# Side-chain swaps in a minibinder for an integron-associated protein

The target is a protein containing an integron-associated effector binding domain. Its binding site combines helices, strands and tyrosine-bearing loops.

Target sequence: MANYTIEEKDSFVVLGFGTELKSDYTDYMGINKEKADFWHAVNEDGRLDALKAVATNDYIFIVNEAVNNKMMHYAGVLTDETLPEATRVIQFPKGEYVVVKGEAPTAEELANTVTGIAFGQALQEATDYAYVGGPNAAVVMDQQNGQVYGEMWIPVIKK

Starting binder, 85 residues: SLEELIKKLENLSREMKKGLKFLKKVAKGMSGLNKLMLKSGLADFRFYFHSQQRKELRKYLESQGVSEKDIKKAIKLFDEVFKNS

The two are predicted to dock like this:
């Protein structure tokens, strides 16, 4: 049984840099290589630092969103500011979320773990709630003693 | 032990099959962008379980004293077999 909660959240926006995931969904190794390459680039070329400089808290958002029949993946932060480069403001609705908490040695492993548990187990077990699409995020919240802590947030509607 | 590894891999495989069945059922009731989002979640779920089984295999091989060179070869073969299963 997955360890999850249902949490009500106010609406919020995430400012992010994004990339299109072009691999077919059946090539899940290819999808994850695209994500890893994107995060490596964002971390190395100053984009992540630029986001952190305008962020209102220390959370880093790893966002998935379908836009115009494209699967988009974003590196983002909570902020009302904008940046001069091409970024996206991702709208997260007010309402209930399936929340899966976790920890891992790296942010990449954390995101993979909580996202996989959320989609493969928590949504199945939360039988009173329907998955309705919309953007979702693995949220990196803290890093202590070689461990990264965070959560997966998936918006849901009570049936 | 090898028996413990086999039991863990079997349990992970069973949980993966349950999750796949669930997500496919939900996808039948969706269209457009929501279906694309669910397919993305399916890919993330498959990656998670593949990664968990790979970790268990590595832990077992390390416990048996297998060299890092041979562990890498075994992981490469495992990845190819799992992707095609």

Every structure and binding effect here comes from computation, not experiment. Each variant is made from the baseline, the best design so far, and its swaps are kept only if it ranks higher. Swaps always name binder residues.

## The central helix and its flanks

True or false: Leu36Ala, Lys39Ser and Lys55Glu would outperform the starting design?

Result: False; predicted binding is far worse. Binder Leu36 rests against target Ala66, Asn69, Lys70 and Met71, which alanine hardly reaches, and two neighbours also lose Met71. The new serine keeps target Tyr25, so lost hydrophobic packing seems the likelier cause.

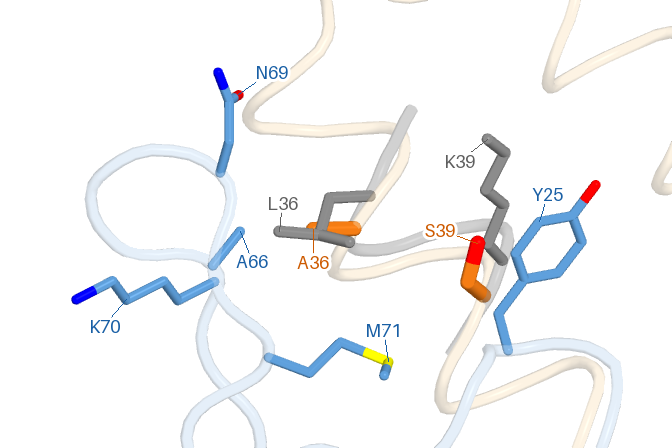
Leu36Ala and Lys39Ser near target Tyr25 and Met71, with old side chains gray, new ones orange and target residues blue. Only one of the repeated predictions is pictured each time, with dashes for its possible hydrogen bonds; the text counts only contacts that most of the models share.

How would you describe the impact of Leu36Ala, Met37Leu and Phe82Arg?

Result: Strongly negative, the prediction says, with no reliable bound arrangement. Binder Leu36 and Met37 both cover target Ala66 and Met71, so changing them together may loosen that patch.

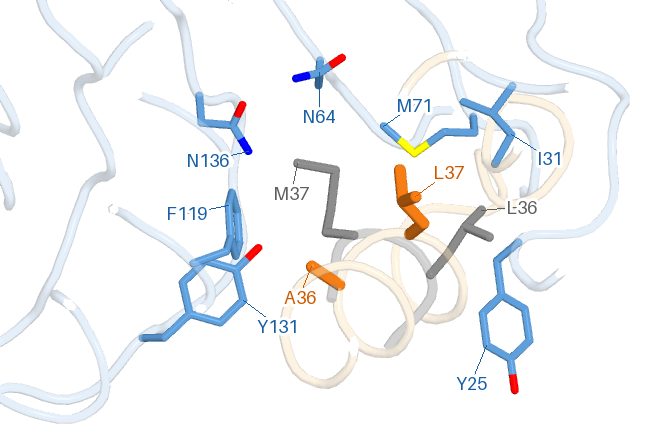
Met37Leu and Leu36Ala overlaid on the baseline pose, near target Asn64 and Met71.

Would Phe22Thr, Asn34Leu and Lys83Phe hurt the binder's grip?

Result: Yes, the modelled grip is much weaker and the placement uncertain. Threonine may not cover target Leu123 and Gln124 as phenylalanine does, and leucine's side chain cannot replace asparagine's hydrogen bond to the target's Val132 backbone.

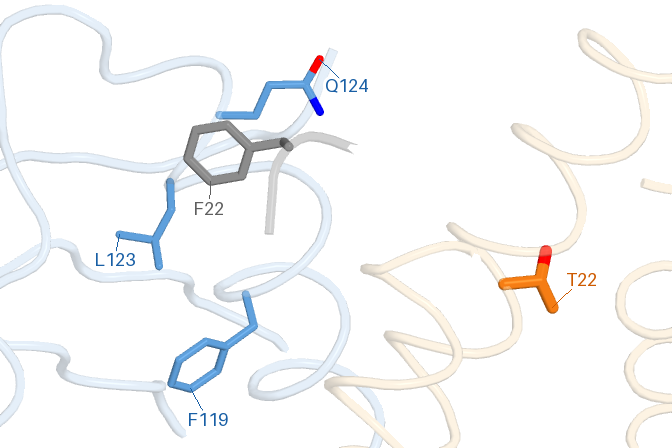
Phe22Thr overlaid on the baseline pose, near target Leu123 and Gln124.

Would Lys18Asn, Leu38Ala and Tyr48Phe outcompete the baseline?

Result: No, this variant is predicted to lose badly. In the baseline, binder Leu38 meets target Phe119 and Tyr131, while binder Tyr48 meets target Thr113, Gly116 and Ile117. Trimming either could matter, but no dependable structure shows how.

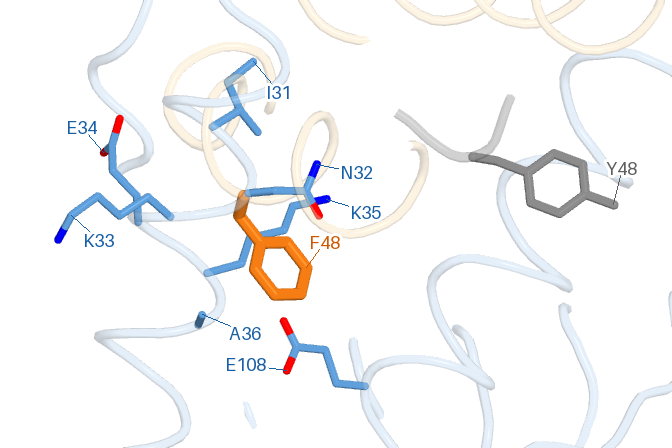
Tyr48Phe overlaid on the baseline pose, with target Asn32, Lys35 and Glu108.

What would you expect from Met37Ala, Arg46Lys and Phe47Ile?

Result: Expect weaker binding. Alanine gives up methionine's packing along the target's strands, and isoleucine loses target Met29, while lysine keeps target Tyr28. Less buried nonpolar surface is a plausible reason.

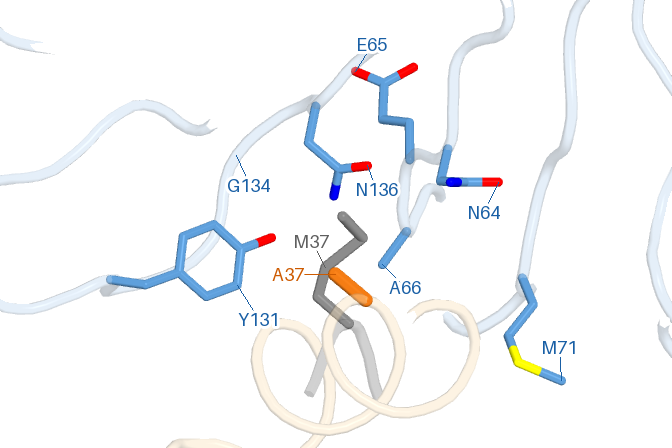
Met37Ala near target Asn64, Ala66 and Met71.

Could you tell me whether Lys18Glu, His50Tyr and Lys55Leu make a weaker binder?

Result: Yes, weaker as computed. Tyrosine touches target Tyr28 and Met29 but lacks histidine's hydrogen bond to Tyr28. Binder Met37 and Ser40 also lose target Met71, so the cost may be spread out.

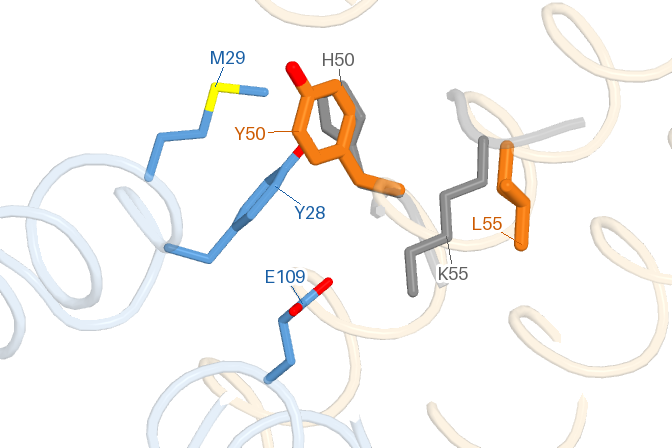
His50Tyr and Lys55Leu near target Tyr28, Met29 and Glu109.

True or false: Phe45Trp, Tyr48Gln and Phe82Leu would beat the baseline?

Result: False; predicted binding falls sharply, and no clear pose emerges. Binder Phe45 and Tyr48 lie over target Gly116, whose lack of a side chain lets rings approach closely. Enlarging one ring and removing the other may spoil that fit.

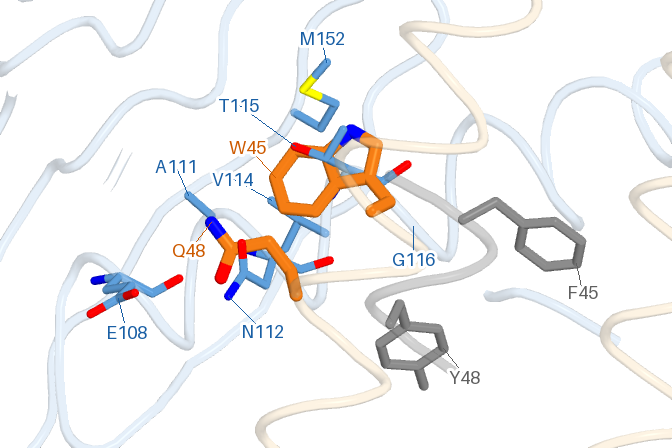
Tyr48Gln and Phe45Trp overlaid on the baseline pose, near target Asn112 and Gly116.

## The target's strands and the Tyr131 loop

What impact would Lys18Thr, Met37Trp and His50Trp have?

Result: A strongly negative one in the model, which cannot place the binder reliably. Rigid tryptophan may not fit where flexible methionine follows target Asn64 through Ala66, though the other swaps could contribute.

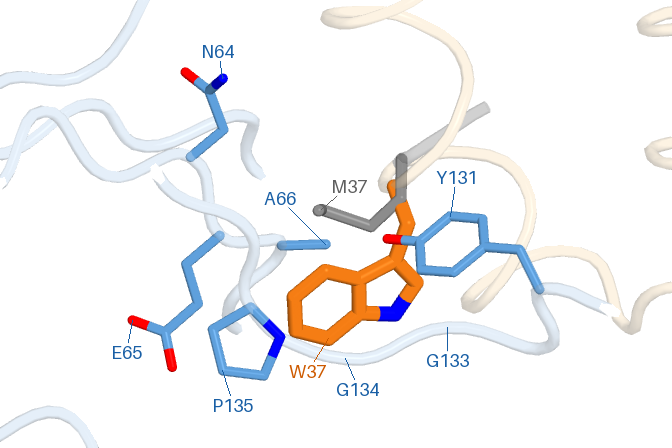
Met37Trp near target Asn64, Ala66 and Tyr131.

Would Phe22Leu, Met30Glu and Leu33Tyr loosen the binder's hold?

Result: No, predicted binding holds about steady. Leucine loses target Leu123, glutamate loses target Tyr131, and tyrosine shifts from target Ala66 and Asn69 to Val132. Binder Met37 picks up target Tyr131, perhaps compensating.

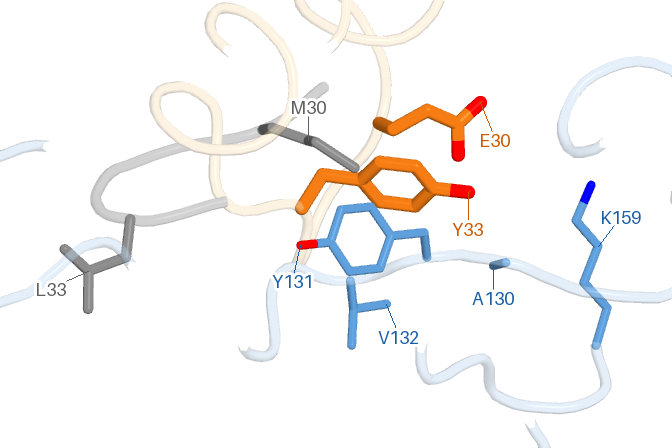
Leu33Tyr and Met30Glu near target Tyr131 and Val132, with the old binder overlaid on the new pose.

Would Leu33Ala, Leu38Val and Phe49Val outcompete the baseline?

Result: Yes, by a wide predicted margin, and all three swaps enter the baseline. Each reduces its own contacts: binder Ala33 only grazes target Ala66 and Asn69, binder Val38 keeps target Tyr131 but loses Phe119, and binder Val49 has no lasting partner. Meanwhile, binder Phe45 gains target Gln121, and binder Phe82 gains target Tyr28. Smaller side chains may let the helix settle better, though the contacts hardly explain so large a gain.

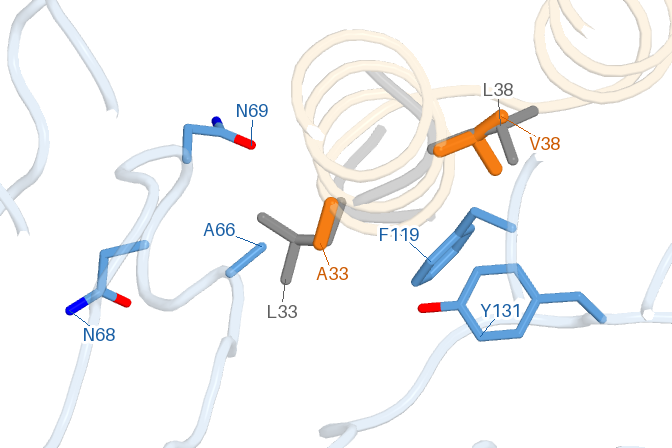
Leu33Ala and Leu38Val near target Ala66, Asn69, Phe119 and Tyr131.

## The target's helical face

What should happen with Ser40Val, Ala43Phe and Phe45Trp?

Result: Expect much weaker binding. The larger side chains add target Asn64, Ile31 and Ile117, respectively, but binder Phe47 loses target Met29 and binder His50 loses its hydrogen bond. The added bulk may disturb how the helix sits.

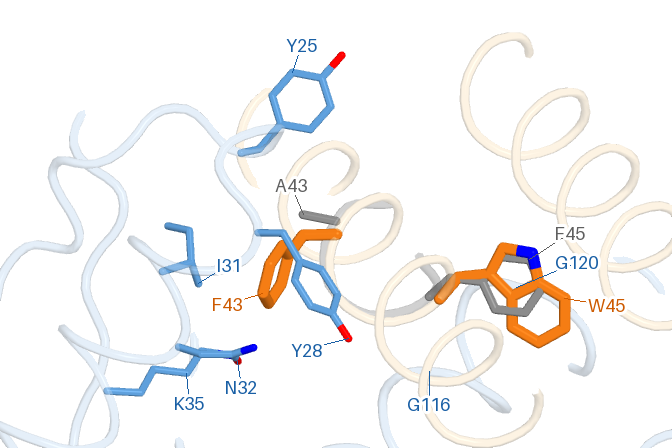
Phe45Trp and Ala43Phe near target Tyr28, Ile31 and Gly116.

Might Lys18Thr, Asp44Gln and His50Ala make this a weaker binder?

Result: Not weaker, just about equivalent in prediction. Glutamine trades aspartate's salt bridge with target Lys35 for hydrogen bonds to target Asn32, Lys35 and Asn112. These may offset the other swaps' reduced contact with target Gln124 and Tyr28.

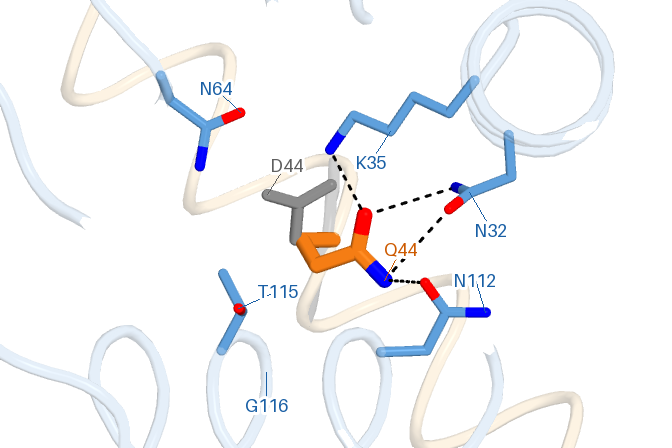
Asp44Gln near target Asn32, Lys35 and Asn112.

True or false: Phe45Ile, Phe47Ile and Phe82Met would outperform the baseline?

Result: False; the computed outcome is roughly a tie. Binder Ile45 keeps target Gly120 and adds Phe119, while binder Ile47 keeps target Tyr28 and Asn32 and adds Ile31. Methionine only brushes target Tyr28. Branched hydrophobic side chains can apparently stand in for rings here.

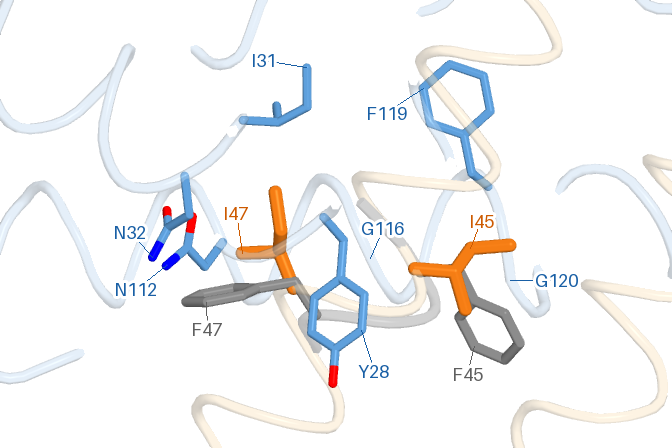
Phe47Ile and Phe45Ile near target Tyr28, Ile31, Phe119 and Gly120.

How would you rate the effect of Lys39Gln, Asp44Phe and Phe82Ser?

Result: Positive, by prediction, and this variant becomes the baseline. Phenylalanine gives up the salt bridge with target Lys35, keeps Thr115, and reaches Ile31, Asn64 and Phe119. Glutamine retains target Tyr25, while serine makes little contact. A ring plausibly suits this partly hydrophobic patch, where burying a charge is costly, but no variant isolates that swap.

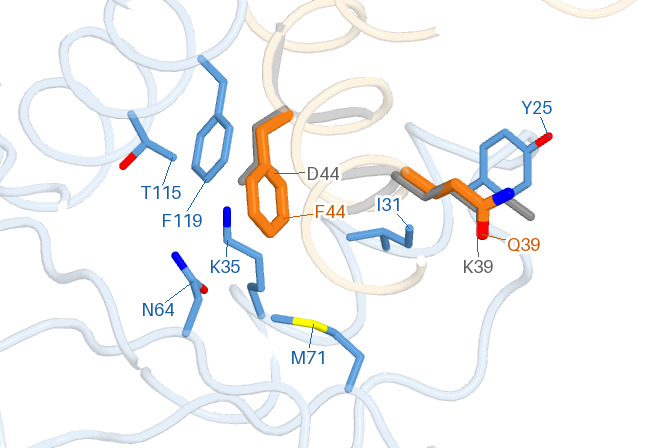
Asp44Phe and Lys39Gln near target Tyr25, Ile31, Lys35 and Phe119.

## Across the rim and centre

Would Leu23Val, His50Gln and Lys55Leu hurt the grip?

Result: Yes, predicted binding weakens greatly, leaving the pose unresolved. In the baseline, binder Leu23 meets target Phe119, binder His50 meets target Tyr28 and Met29, and binder Lys55 now forms a salt bridge with target Glu109. Leucine cannot supply that charge, one of several possible costs.

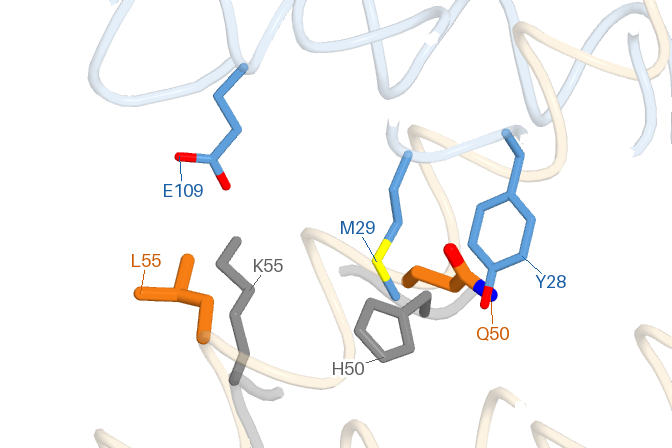
His50Gln and Lys55Leu overlaid on the baseline pose, near target Tyr28, Met29 and Glu109.

Could Glu15Arg, Val38Leu and Leu42Arg outcompete the baseline?

Result: No, the variant is expected to lose heavily. Arginine puts a charge where binder Leu42 lies against target Tyr25, and the restored leucine adds bulk beside target Tyr131. Without a trustworthy structure, both explanations remain tentative.

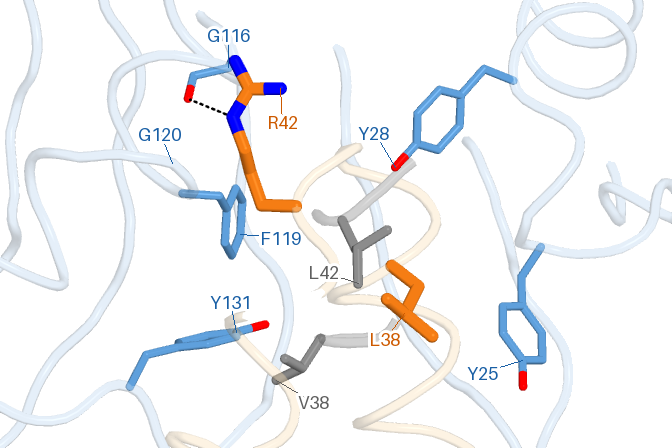
Leu42Arg and Val38Leu near target Tyr25, Phe119 and Tyr131.

What would you expect from Met37Tyr, Phe45Thr and Tyr48Ala?

Result: Expect far weaker binding, with no well-defined complex. Binder Met37 now spans the target's strands, Phe119 and Tyr131, a fit that tyrosine may not reproduce. The other swaps remove both rings covering target Gly116.

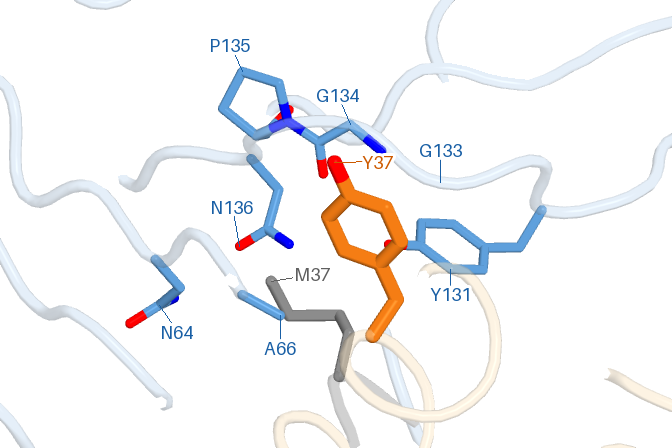
Met37Tyr overlaid on the baseline pose, near target Asn64, Ala66 and Tyr131.

## The whole interface

The best design carries Leu33Ala, Leu38Val, Lys39Gln, Asp44Phe, Phe49Val and Phe82Ser. It is predicted to bind far better than the start, with a confidently modelled interface.

Final sequence: SLEELIKKLENLSREMKKGLKFLKKVAKGMSGANKLMVQSGLAFFRFYVHSQQRKELRKYLESQGVSEKDIKKAIKLFDEVSKNS

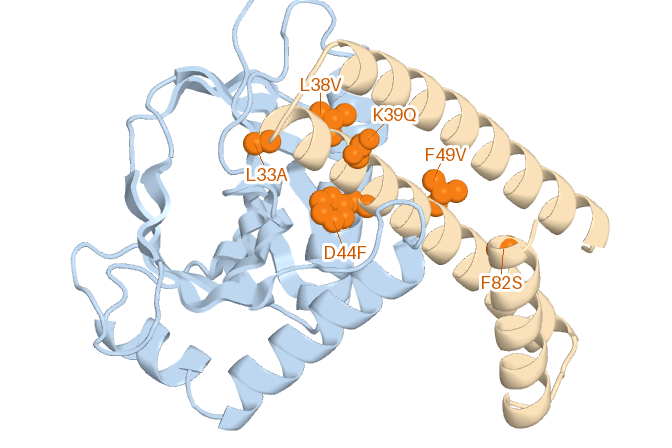
The final complex, with the target pale blue, the binder pale orange and side chains that differ from the start as orange spheres.

The predictions favor a largely hydrophobic face on the binder's second helix, although grouped swaps make each preference an inference. Binder Leu36 and flexible Met37 cover the target's strands, and binder Leu42 meets target Tyr25. Binder Phe44 reaches target Ile31 and Phe119, while binder Phe45 and Tyr48 lie over target Gly116.

Binder positions 45 and 47 appear to accept phenylalanine or isoleucine, and smaller side chains at 33, 38 and 49 are favored together. At the edge, binder Lys55 complements target Glu109.

The predictions argue against shrinking binder Leu36, replacing Met37 or Tyr48, putting a charge at 42 or placing tryptophan at 45. Every variant carrying one of those changes ranks below its baseline.